# Design review of a minibinder against a VapC45 PIN-like domain

The target, a VapC45 PIN-like domain-containing protein or one domain of it: MRFFFDRNMSALLARMVDVFDRQHSVLSYYDDGRFTPTTPDVEWIKVLAADDPTWVVVSGDGRILKNKTELSALKEAKLTFFCLSNQWMHMNFQKEQAWKFIKVWPDVVENAKGTTPRIYEISGGAGLKIERKHI

The starting design, an 89-residue minibinder: LSVKEAFKKFLKAYNRASKNNPKARKRFKEMVSVLKEVFDDDDFSEDDFDDDDFDFDFDDDDFDLEAFANLDNPEDMAKAFEAIYRRLQ

Predicted structure:
Amino acid sequence: MRFFFDRNMSALLARMVDVFDRQHSVLSYYDDGRFTPTTPDVEWIKVLAADDPTWVVVSGDGRILKNKTELSALKEAKLTFFCLSNQWMHMNFQKEQAWKFIKVWPDVVENAKGTTPRIYEISGGAGLKIERKHI
Amino acid sequence: LSVKEAFKKFLKAYNRASKNNPKARKRFKEMVSVLKEVFDDDDFSEDDFDDDDFDFDFDDDDFDLEAFANLDNPEDMAKAFEAIYRRLQ
């Protein structure tokens, strides 16, 4: 599988995960070269939808899920999507976030193995649980 | 007992485990490079993990050095990190 980390995810975190997981690949939004800091979410979602092999998306927040147009584009793209809960944005990157993301990453991979596109939230709370969203 | 020190000890263990495995040596160098950027710390260089004084006991039934150097999946890598972190507490 290959994973795409959107612009709200750290490029360093994407590279770290890519090195630590040899069975999968991770590409940062910032390393793709097709996008700018201001590319609308609907546009890069459509670009990814046309790529082969397909992507699993990881987003730094849930704003795409709250915008009707962006959510509709995501569903039409048939991309499995993970977003981070708000707890992640309050973590110090070096002291907390980087290692907790490595810890939860196997669960992200396991949930992404399904054949049906799904939407998930990765909790930054105790246990680092992944919840499927039915929206 | 910081997260940075845990990663340094993880890299020391991986450096020892990978010495005779060319694919694992390449991966070690890549891990050092990315973690140097993550922690913004020049103490993350390949020479900093050459450890003749490493006191981690690799004879434990739960930890196999050869298997460690050959880990390909993210679950086994995460388990190896936690095992090293627990033993260093």

The site is a largely helical surface of the target. Met16, Val19, Phe20 and Trp99 form a hydrophobic patch, Arg15, Lys95 and Lys103 bring positive charge, and a loop presents Asp21, Arg22 and Gln23. The binder covers the patch with helices 1 and 2, meets the target loop through its own Asp72 and Asn73, and sets the start of helix 4 against target Trp105 and Pro106. All structures and outcomes here are computed predictions, and none has been measured.

Each variant is made from the best design so far, the incumbent, and compared with it. Replacements always refer to the binder.

1. N73D leaves predicted affinity about the same. Binder Asn73, in the loop before helix 4, rests against target Gln23, whereas the similarly sized but charged aspartate only grazes it. The neighbouring binder Pro74 also loses its packing against target Trp105 and Pro106. These losses appear tolerable, but the variant offers no advantage and the starting design remains the incumbent.

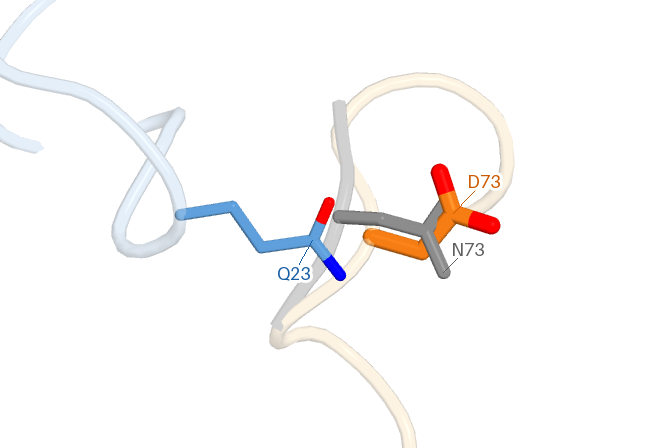
N73D beside target Gln23, with the old side chain in gray, the new one in orange and the target in blue. These views use one predicted model apiece and draw its polar contacts as dashes; some don't hold up in repeat predictions, and the text doesn't count them.

2. With D40S and N73D together, predicted binding is far weaker. In the incumbent, binder loop residue Asp40 just brushes target Gln94, and Asn73 lies against target Gln23. The variant cannot be placed reliably on the target. Since N73D alone makes little difference, suspicion falls on D40S or on the combination, although the marginal contact of Asp40 does not explain so large a loss. Neither replacement is kept.

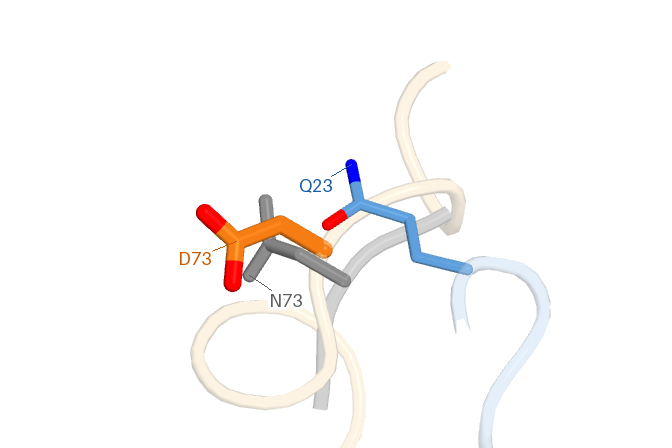
N73D, one of this variant's two replacements, with target Gln23.

3. L35E is expected to reduce affinity sharply. Leu35, on binder helix 2, packs against target Met16 and Phe20, and with glutamate there no dependable binding arrangement emerges. A carboxylate in this spot would probably have to shed its water without finding a charged or polar partner in return. The leucine stays.

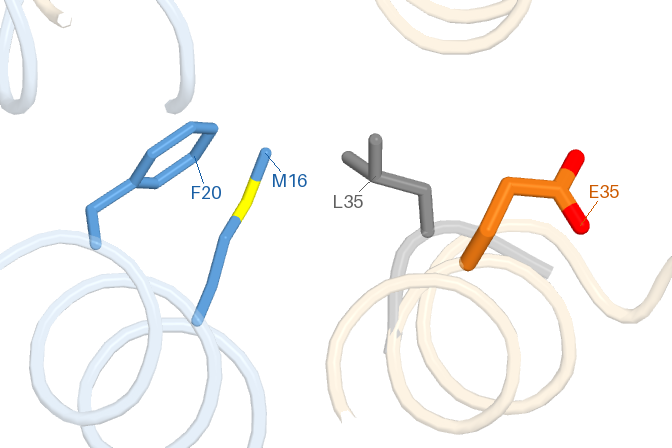
L35E with target Met16 and Phe20.

4. E30V with P74I makes the modelled interaction much weaker. Glu30, on binder helix 2, touches target Val19 and forms a salt bridge with target Arg22. Pro74, at the start of binder helix 4, nestles among target Asp21, Trp105, Pro106 and Val109. Valine removes the charge, while isoleucine exchanges a compact, rigid ring for a bulkier branched chain. Either could be responsible, and the variant's placement is too uncertain to describe new contacts. Both are dropped.

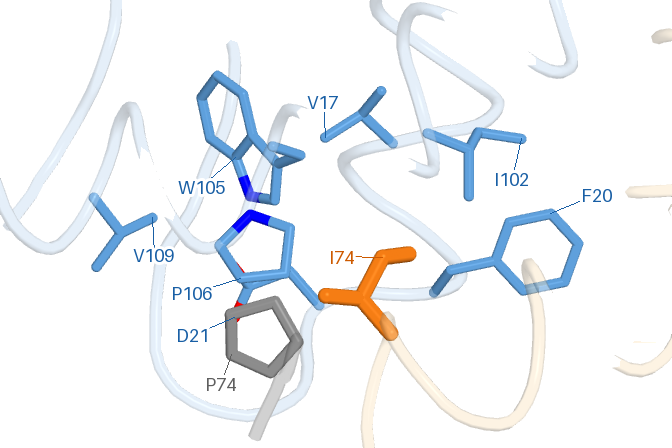
P74I among target residues including Asp21, Trp105, Pro106 and Val109.

5. E30Y on its own gives far lower predicted affinity. Binder Glu30 offers both packing against target Val19 and a negative charge for target Arg22, whereas the tyrosine variant has no well-defined bound position. A large, neutral ring may suit this positively charged edge of the site poorly, though added bulk and lost charge cannot be separated here. The incumbent keeps its glutamate.

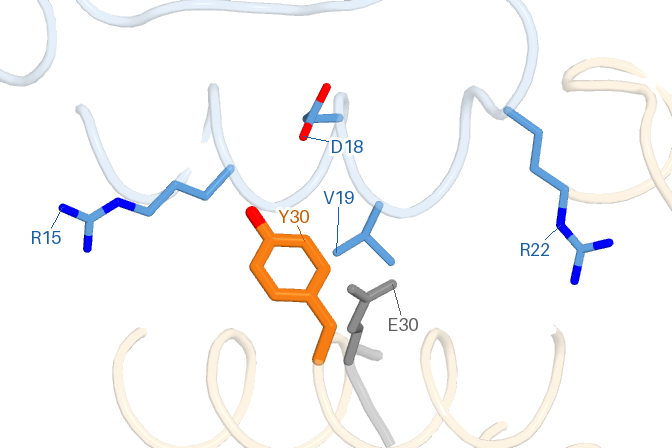
E30Y with target Arg15, Asp18, Val19 and Arg22.

6. M31R is predicted to be very harmful to binding. Met31, on binder helix 2, lies over target Val19 and Phe20, and the arginine variant yields no trustworthy complex. Both side chains are long and flexible, but arginine ends in a strongly hydrated, charged group. That is likely a poor match for nonpolar partners, and the methionine is retained.

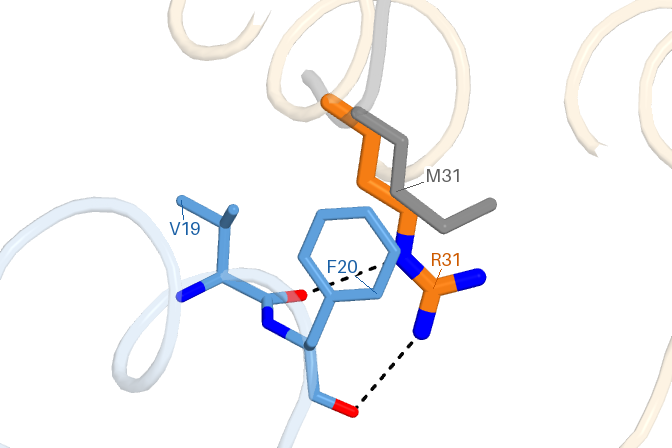
M31R with target Val19 and Phe20.

7. Combining E30Q and F39M makes predicted binding much weaker. In the incumbent, Glu30 contacts target Val19 and Arg22, while Phe39, at the end of binder helix 2, leans on target Gln94. Glutamine keeps roughly the shape of glutamate without its charge, and methionine trades a flat ring for a flexible chain. No reliable contacts can be read from the variant. The result fits a preference for an acid at binder position 30, but the loss of the ring could equally be the cause. The pair is set aside.

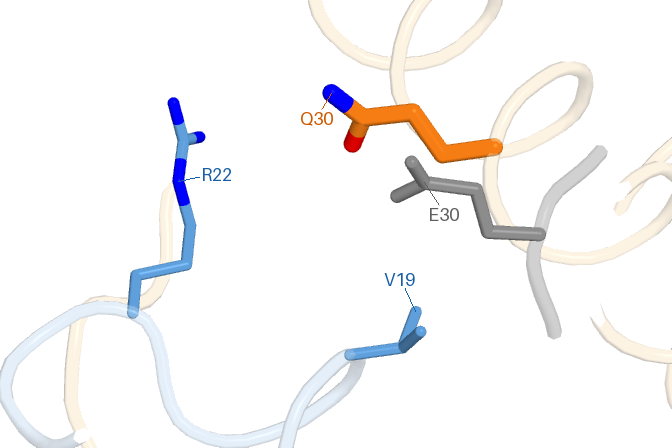
E30Q with target Val19 and Arg22.

8. V34R lowers predicted affinity greatly. Val34, on binder helix 2, fits against target Arg15 and Met16, and after the replacement the binder has no convincing position on the target. Arginine plausibly crowds a space suited to a small hydrophobic group, while also bringing positive charge close to target Arg15. The starting design is still the incumbent.

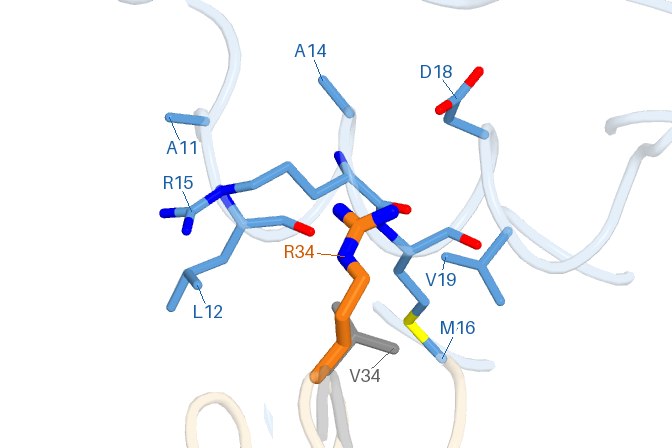
V34R laid onto the earlier design's pose, with target residues including Leu12, Arg15, Met16 and Val19.

9. K23A is expected to enhance affinity. At this position on binder helix 2, neither lysine nor alanine makes a consistent contact with the target, so the contacts do not explain the gain. Alanine favors helices, and removing a positive charge may ease the approach to a basic surface, but both ideas are conjecture. The variant becomes the incumbent.

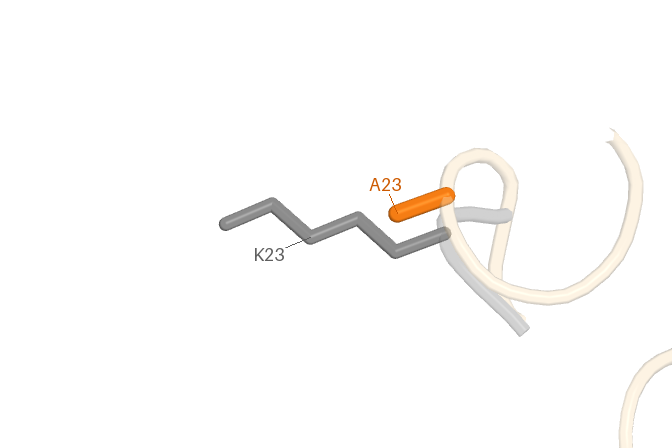
K23A, with no target residue close enough to be drawn.

10. With N73T, the modelled interaction gets stronger. Threonine packs against target Gln23, as asparagine does. Nearby, binder Asp72 still hydrogen-bonds to target Gln23, though no longer backbone to backbone. On binder helix 1, Phe7 picks up a contact with target Met16 that the incumbent lacks, and Phe10 loses its contact with target Phe20. The branched threonine may hold the loop in a more suitable shape while preserving the packing that aspartate loosens. N73T is carried forward with K23A.

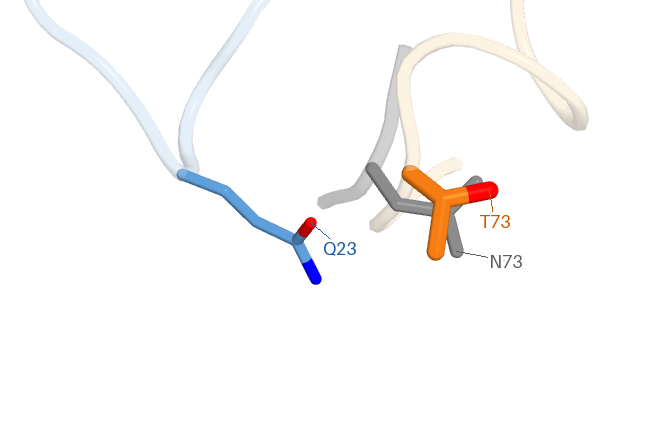
N73T with target Gln23.

11. R27Q raises predicted affinity. In the incumbent, Arg27 on helix 2 hydrogen-bonds to the backbone of target Phe20 and packs against target Arg22, which brings like charges together. Glutamine keeps that bond and that packing, and adds hydrogen bonds to the backbone of target Val19 and to target Arg22. The backbone of binder Leu71 also gains a hydrogen bond to that arginine. The likely benefit is that a neutral amide removes the repulsion and can both donate and accept hydrogen bonds. R27Q joins the incumbent.

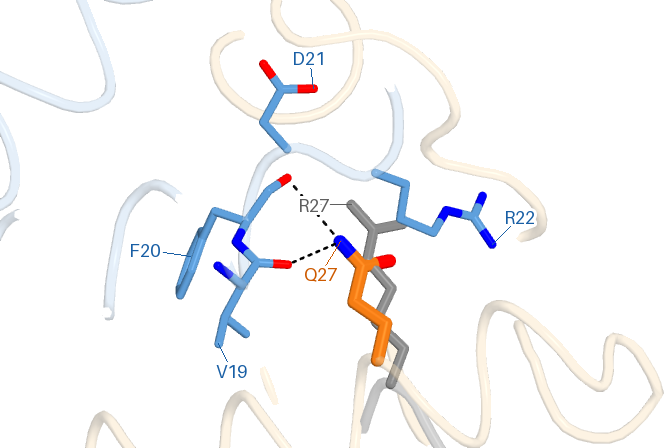
R27Q with target Val19, Phe20, Asp21 and Arg22.

12. D57G and E75K together give stronger predicted binding. Binder position 57 lies in a loop and has no lasting target contact as either residue. Glu75, on binder helix 4, packs against target Pro106 but sits near the like charge of target Glu110; lysine only skims the proline and removes that pairing of acids. Binder Ala23 also comes to rest on target Arg22. Relief of repulsion is a reasonable explanation, but glycine could help by relaxing its loop, and neither replacement is tested alone. Both are carried forward.

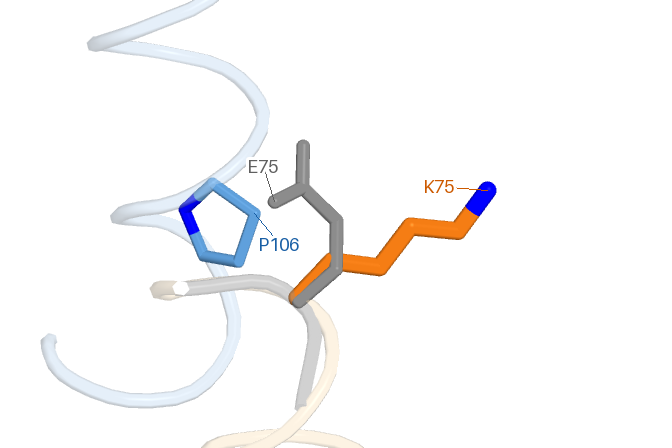
E75K with target Pro106.

13. R25Q is predicted to be harmless, with no clear gain. This position on binder helix 2 does not consistently engage the target as arginine or as glutamine. The contact between binder Ala23 and target Arg22 disappears at no evident cost. Removing positive charge from this helix therefore does not seem to help everywhere, and the incumbent is unchanged.

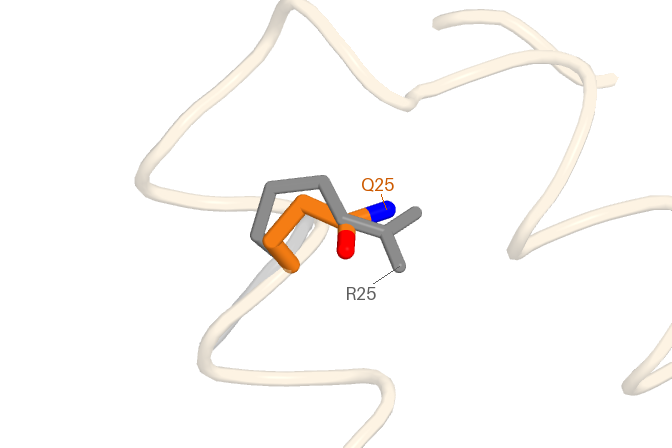
R25Q, with no target residue near enough to appear.

14. L35G makes the modelled interaction far weaker. Binder Leu35 presses against target Met16 and Phe20, while glycine holds no stable contact. Other contacts shift: binder Val3, Phe10 and Phe39 gain packing with target Gln94, Phe20 and Met16, respectively. Meanwhile binder Phe7 leaves target Trp99, binder Ala23 leaves target Arg22, and binder Gln27 loses its bond to the backbone of target Phe20. Glycine probably leaves a cavity and may loosen helix 2. Together with L35E, this suggests a need for hydrophobic bulk here, and the leucine is kept.

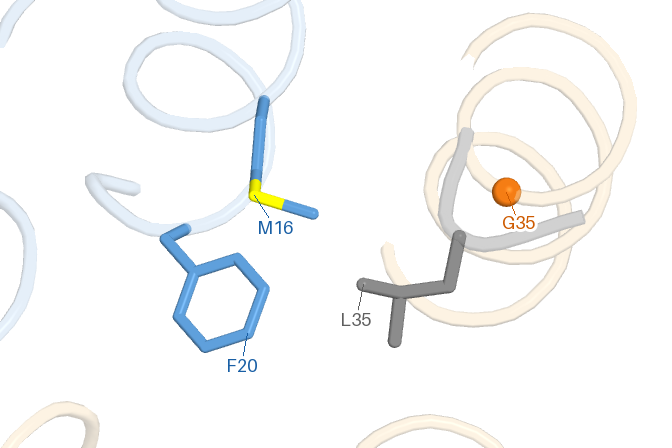
L35G with target Met16 and Phe20.

15. After E5N, predicted binding is essentially unchanged. Neither glutamate nor asparagine at this position on binder helix 1 keeps up any contact with the target, which may be why the exchange matters so little. A hydrogen bond appears elsewhere, between binder Asn70 and target Arg22, without a discernible benefit. The replacement is not adopted.

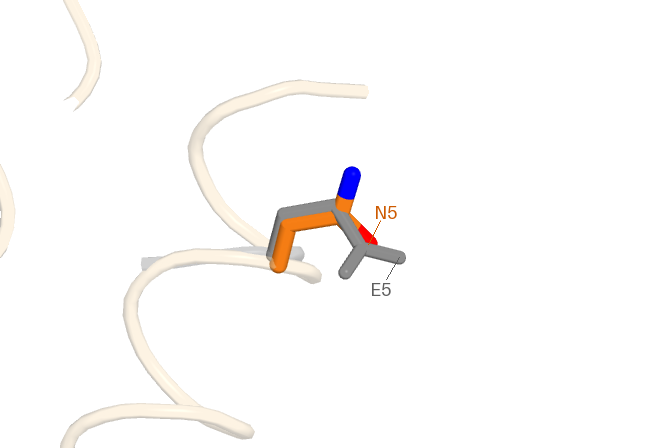
E5N, with no target residue within drawing range.

16. T73S paired with E82L is expected to reduce affinity substantially. Serine in the binder loop makes only glancing contact with target Gln23, where threonine packs against it. On binder helix 4, Glu82 forms a salt bridge with target Lys103, which leucine exchanges for packing against that lysine and target Trp99. Binder Ala78 gains contact with target Ile102, but binder Ala23 loses target Arg22, and binder Pro74 loses target Trp105 and Pro106. Similar loosening around binder positions 73 and 74 is tolerated with N73D, which points toward the missing salt bridge, although the two replacements are not separated. The incumbent stands.

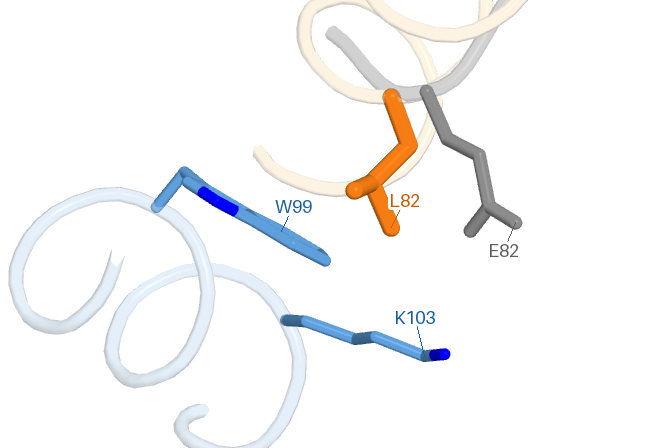
E82L with target Trp99 and Lys103.

17. E30D has little effect on predicted affinity. In this incumbent, Glu30 packs against target Val19 but no longer shows its original salt bridge, and the shorter aspartate keeps the same packing. Of the variants at this position, only this one retains the acid and only this one is tolerated. Negative charge may thus be useful even without a fixed partner, though the others are made from a different incumbent and two include a second replacement. Glutamate stays.

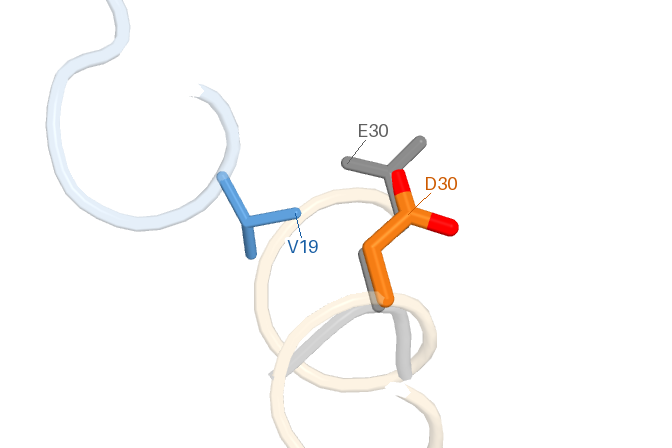
E30D with target Val19.

The best design overall is variant 12, which carries K23A, R27Q, D57G, N73T and E75K. Its predicted binding is far stronger than that of the starting design, and its interface is modelled with confidence.

Its sequence is: LSVKEAFKKFLKAYNRASKNNPAARKQFKEMVSVLKEVFDDDDFSEDDFDDDDFDFGFDDDDFDLEAFANLDTPKDMAKAFEAIYRRLQ

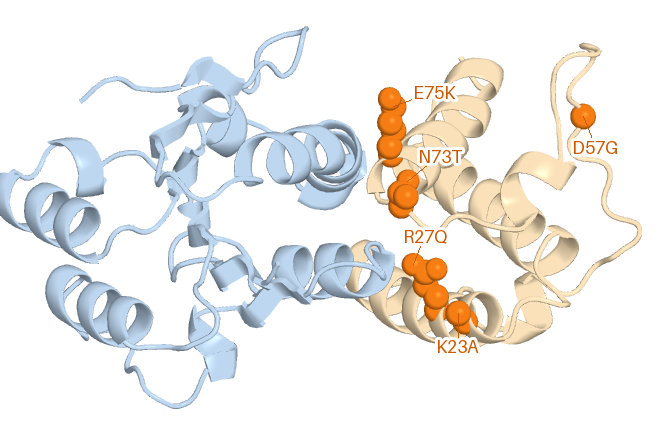
The whole final complex, with the target in pale blue, the binder in pale orange and the side chains that differ from the start as orange spheres.

The predictions favor a binder that covers target Met16, Val19 and Phe20 with nonpolar side chains. Binder Met31, Val34 and Leu35 carry this part of the interface: the charged replacement tried at each, and glycine at position 35, all weaken predicted binding severely. Binder Val3, Phe7, Phe81 and Tyr85 extend the packing to target Trp99, and binder Val38, Pro74 and Met77 add further nonpolar contact, although none of these is tested alone.

Around that core, the predictions favor side chains matched to the local charge. Binder position 27 does better with a neutral, hydrogen-bonding glutamine beside target Arg22, and position 73 with threonine against target Gln23. An acid is the safest choice at binder position 30. Binder Glu37 and Glu82 pair with target Arg15 and Lys103 and seem worth preserving, though the first is never varied and the second only in a pair. Binder Ala23 is favored for reasons that remain unclear, and Gly57 and Lys75 are supported only together. The changes to avoid are those that put charge or a cavity in the hydrophobic core, or place an arginine against the target's own arginines.